# Editing a nanobody against a PIN domain nuclease

The surface this nanobody covers is mostly helical, with hydrophobic side chains lying among charged and polar ones. It belongs to a PIN domain nuclease from Cytophagales, a component of a toxin-antitoxin system.

Target sequence: MKYLIDTNIFIYIFEKKYDKLSSKQRSILNNAKNEFYLSEASYFEIAIKRRMGKPDFSHISVALLESDRKVLGIKLLKPKTEHYLNVVNVEKVLTSNGKPHADPFDLLIISQAIVEQFPVLSTDNYFPDYKQIKAIS

Starting nanobody (VHH) sequence: EVQLLESGGGEVQPGGSLRLSCAASGFTFSSYFMSWYRQAPGKQREWVSHISPSGSTYYAESVKGRFTISRDNAKNTLYLQMSSLRAEDTAVYYCARGGGRGAILTEVWGQGTLVTVKP

The structures and binding changes described here are a computational model's predictions, not experimental observations. Numbering runs sequentially along each chain, without an antibody scheme. Each candidate edits the nanobody and is compared with the working design, the best one so far.

## 1. What does S52→F do?

In the binder's CDR2 loop, S52 forms a hydrogen bond with the target's D68.

Result: The candidate ranks far better and becomes the working design. F52 packs against target F14, D68, V71 and L72. The binder's F33 trades contact with target D68 for K16, to which binder Y37 now hydrogen-bonds. The new ring probably covers a hydrophobic patch that serine leaves open.

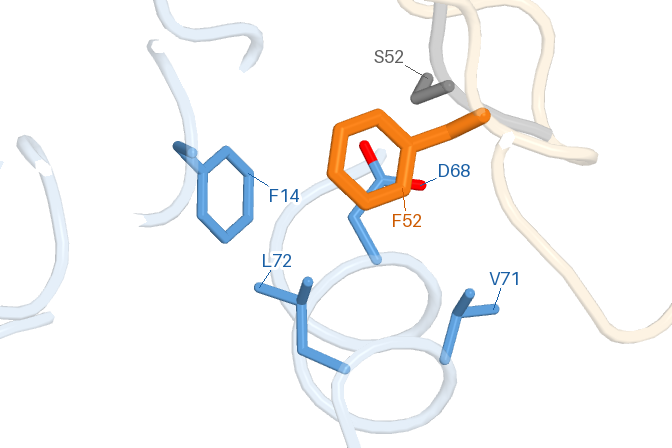
S52→F beside target F14, D68, V71 and L72, with the old side chain gray, the new one orange and target residues blue. Only one of the repeated predictions is pictured each time, with dashes for its possible hydrogen bonds; the discussion ignores those that don't recur across predictions.

## 2. How does F52→I fare?

Isoleucine puts a branched aliphatic group where the ring meets target F14, D68, V71 and L72.

Result: Predicted binding is sharply reduced, and F52 stays. The model cannot place this candidate reliably, so there are no contacts to interpret. Hydrophobicity alone appears insufficient.

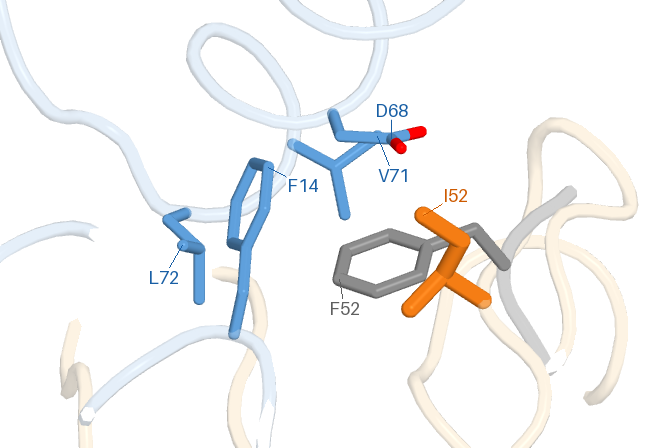
F52→I with target F14, D68, V71 and L72.

## 3. What about F52→T?

Threonine offers a hydroxyl and a methyl in place of the ring's packing around target F14 and L72.

Result: It comes out far behind in the prediction and is dropped. T52 touches and hydrogen-bonds to target D68 but misses F14, V71 and L72. The polar contact apparently cannot repay the lost packing.

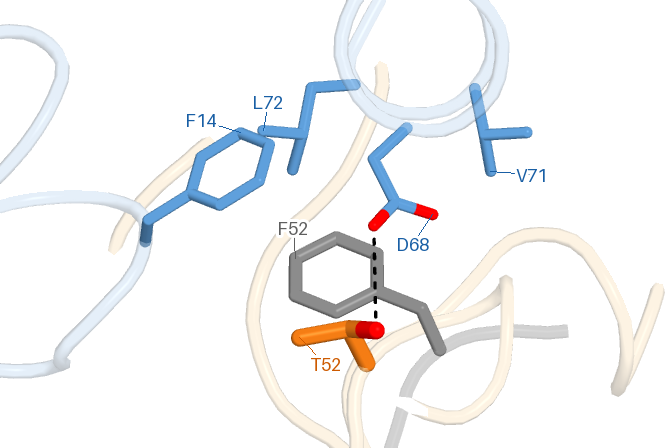
F52→T near target F14, D68, V71 and L72.

## 4. Does S31→M make a difference?

The binder's S31, in CDR1, only grazes target V71.

Result: Predicted binding is essentially unchanged, so serine remains. Methionine also just brushes V71, suggesting that this position is too peripheral for the added length to count.

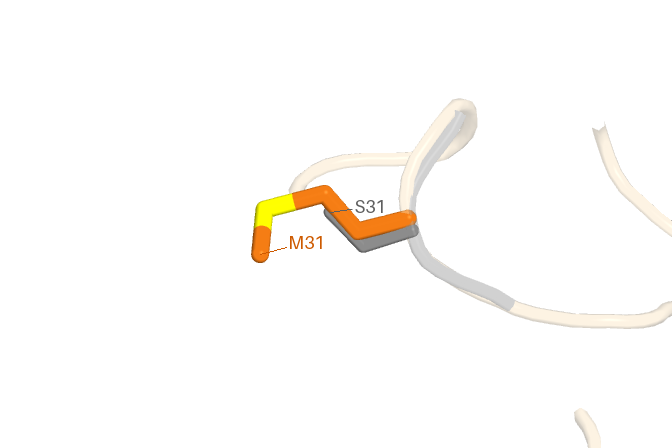
S31→M, with no target residue near enough to draw.

## 5. What happens with S54→M?

In CDR2, S54 rests against target L64 and hydrogen-bonds to target D68.

Result: The edit is favored by the calculation and joins F52 in the working design. M54 gives up the hydrogen bond and keeps the L64 contact. It gains no new partner, but a longer nonpolar side chain may suit that leucine better.

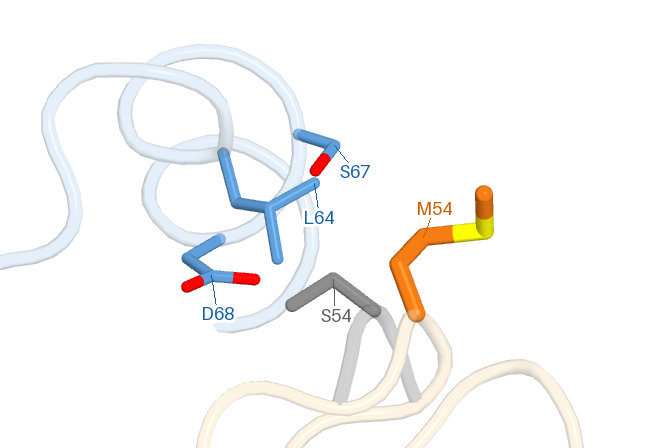
S54→M alongside target L64, S67 and D68.

## 6. How does T106→S compare?

T106, in the binder's CDR3, hydrogen-bonds to target N30 through its backbone and its side chain.

Result: The candidate ranks about the same, and T106 is kept. Serine retains only the backbone bond, which suggests that the side-chain bond adds little.

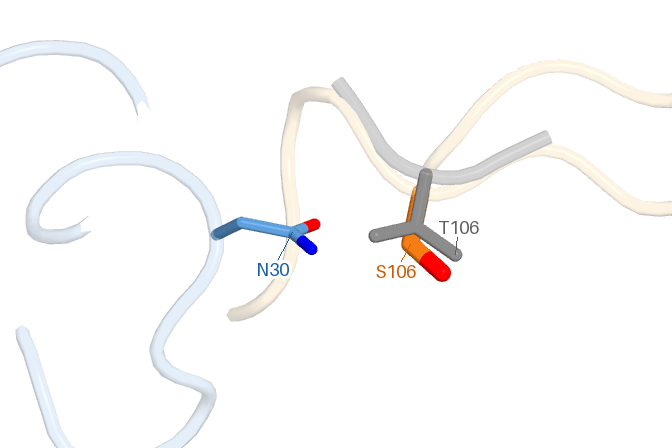
T106→S next to target N30.

## 7. What does F52→T do alongside M54?

Threonine is now tested in a working design carrying M54, where F52 still contacts target F14, D68, V71 and L72.

Result: Again it ranks far worse and is discarded. T52 engages only D68, and the binder's S35 and Y37 lose their hydrogen bonds to target K16. M54 does not seem to compensate for the missing ring.

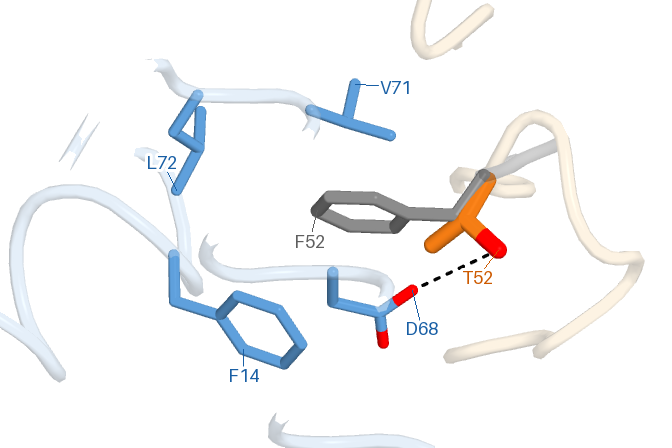
F52→T among target F14, D68, V71 and L72.

## 8. What is the effect of G102→R?

The backbone of G102, in CDR3, hydrogen-bonds to the backbone of target A32.

Result: The two designs come out about level in the prediction, and glycine stays. Arginine makes the same backbone bond and adds no other contact, which probably explains the tie.

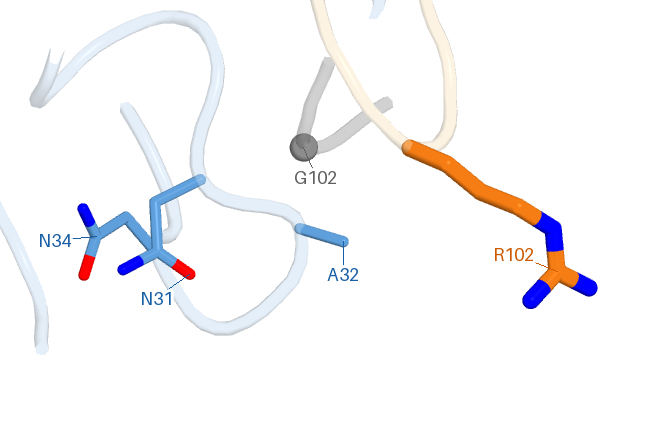
G102→R with target N31, A32 and N34.

## 9. Where does F52→D rank?

Aspartate puts a negative charge where the binder's ring touches target F14, D68, V71 and L72.

Result: The calculation strongly disfavors it, and F52 is retained. No dependable bound arrangement emerges. A charge beside hydrophobic residues and the acidic D68 would plausibly be costly, though no contacts confirm this.

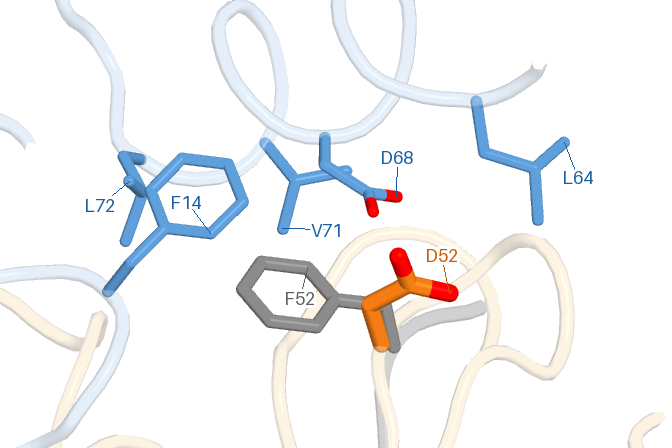
F52→D, laid onto the earlier design's pose, with target F14, L64, D68, V71 and L72.

## 10. What follows from F52→G?

Glycine removes the side chain that lies against target F14, D68, V71 and L72.

Result: Predicted binding is reduced, so the edit is set aside. G52 has no consistent target contact, and binder F33, S35 and Y37 lose their hold on target K16. The penalty is milder than with isoleucine, threonine or aspartate, perhaps because a gap is easier to accommodate than an ill-suited side chain.

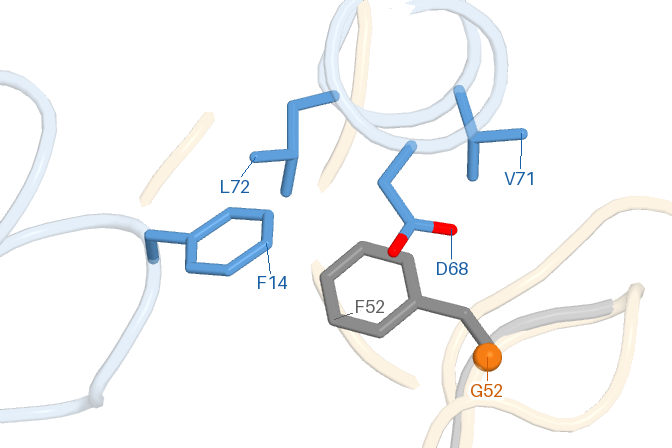
F52→G beside target F14, D68, V71 and L72.

## 11. Does A103→T change the picture?

A103, in CDR3, makes only glancing contact with target L29, N30 and A32.

Result: The calculation has no clear preference, and alanine remains. Threonine merely skims L29 and N30, so its hydroxyl seems to find no useful partner.

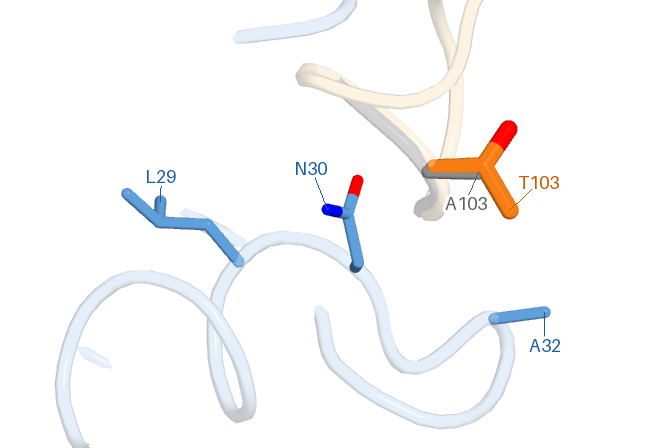
A103→T near target L29, N30 and A32.

## 12. How does P53→A fare?

The binder's P53 sits between F52 and M54 and packs against target V71.

Result: The edit is predicted to destabilize the complex greatly and is not kept. Alanine hardly reaches V71, and binder S56 replaces M54 against target L64. Proline restricts the backbone, so it may shape CDR2 as well as supplying a contact.

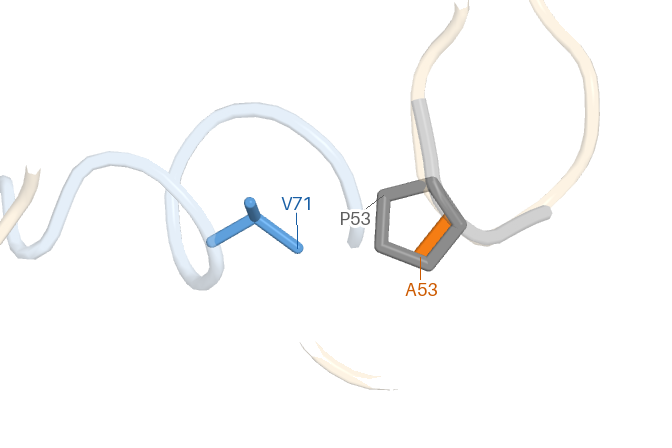
P53→A next to target V71.

## 13. What about F52→H?

Histidine offers a smaller, more polar aromatic ring where phenylalanine meets target F14, D68, V71 and L72.

Result: This candidate ranks far worse, leaving F52 in place. H52 contacts target S67, D68 and V71 but not F14 or L72, while binder F33, S35 and Y37 disengage from target K16. The patch seems to need a ring that is also nonpolar.

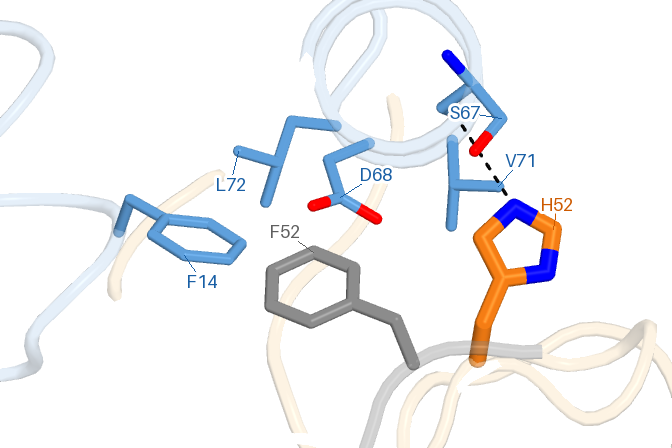
F52→H with target F14, S67, D68, V71 and L72.

## 14. What does S56→R do?

In the working design, S56 of CDR2 hydrogen-bonds to target D68. Arginine is much longer and positively charged.

Result: It falls far behind in the prediction, and serine stays. R56 forms no salt bridge with D68, instead lying against target F14, I60, S61 and L64 and hydrogen-bonding to the backbone of H59. Losing the D68 bond and placing a bulky charge among largely nonpolar neighbors may outweigh the added contacts.

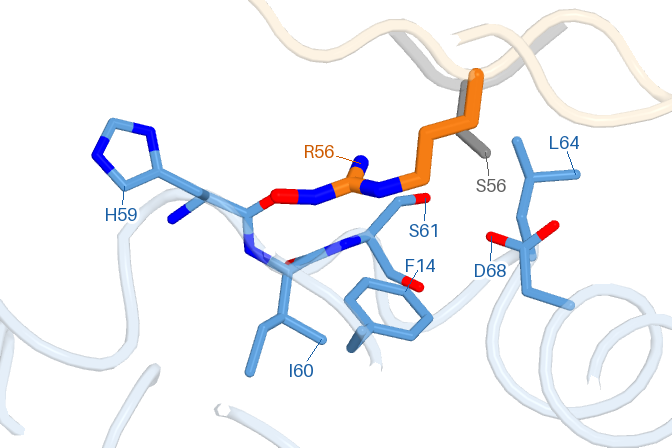
S56→R among target F14, H59, I60, S61, L64 and D68.

## 15. How does E107→Q compare?

E107, in CDR3, forms a salt bridge with target K16. Glutamine has a similar shape but no charge.

Result: The edit is disfavored by the calculation, so E107 remains. Q107 still hydrogen-bonds to K16, but binder Y37 no longer does. Charge pairing probably contributes something a neutral amide cannot.

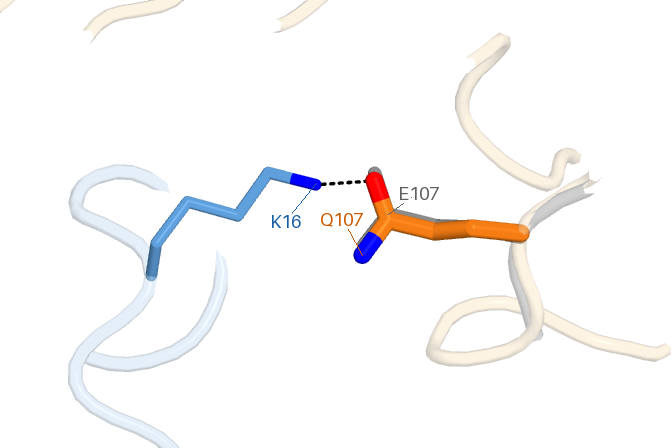
E107→Q beside target K16.

## 16. What happens with Y58→F?

Y58, in CDR2, packs against target F14 and H59. Phenylalanine keeps the ring and removes the hydroxyl.

Result: Predicted binding is improved, and the edit enters the working design. F58 keeps those contacts and adds target E15, although binder S35 loses its hydrogen bond to target K16. Without a hydroxyl to accommodate, the ring may settle more comfortably against the surface.

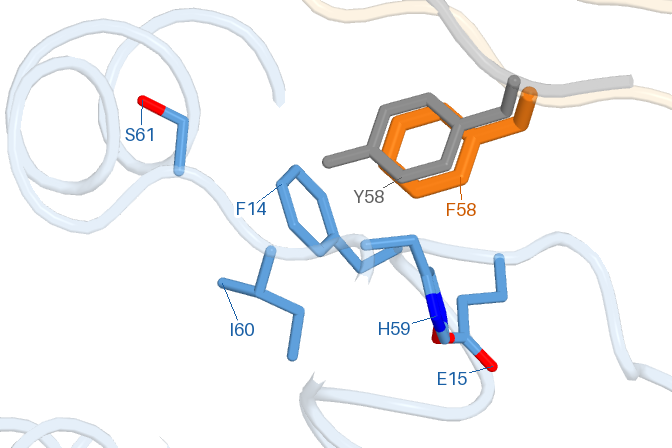
Y58→F with target F14, E15, H59, I60 and S61.

## What does this target want from a binder?

The best design overall carries S52→F/S54→M/Y58→F. It ranks far better than the start, and its interface is predicted with confidence.

Final sequence: EVQLLESGGGEVQPGGSLRLSCAASGFTFSSYFMSWYRQAPGKQREWVSHIFPMGSTFYAESVKGRFTISRDNAKNTLYLQMSSLRAEDTAVYYCARGGGRGAILTEVWGQGTLVTVKP

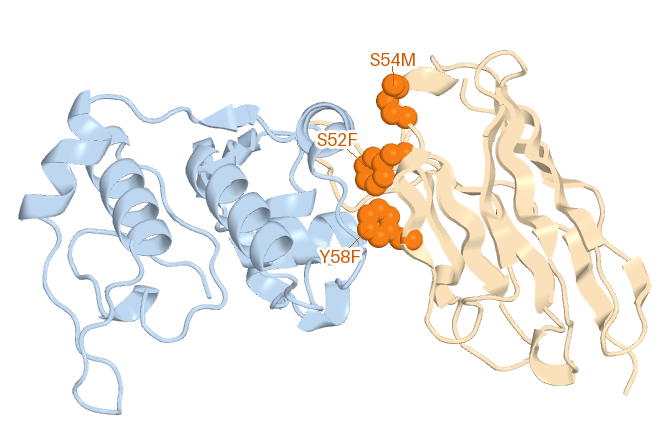
The whole final complex, with the target pale blue, the binder pale orange and the side chains of S52→F/S54→M/Y58→F as orange spheres.

Above all, the predictions favor phenylalanine at binder position 52, against the target's F14, V71 and L72. Around it in CDR2, they prefer proline at 53 against target V71, methionine at 54 against target L64, a small hydrogen-bonding serine at 56 for target D68, and phenylalanine at 58 beside target F14, E15 and H59.

The target's K16 is best served in the model by a negative charge at binder position 107, with a hydrogen bond from binder Y37 and packing from F33, W47 and H50. CDR3 supplies backbone hydrogen bonds to target L29, N30 and N31. Its hydrophobic I104 covers target F36 and I74, and L105 lies against target I13, Y18 and L29, though no edit tests either position.

The edits tried at binder positions 31, 102, 103 and 106 make little predicted difference. The changes to avoid, according to the calculation, are replacing F52, trading P53 for alanine, putting arginine at 56 and neutralizing E107.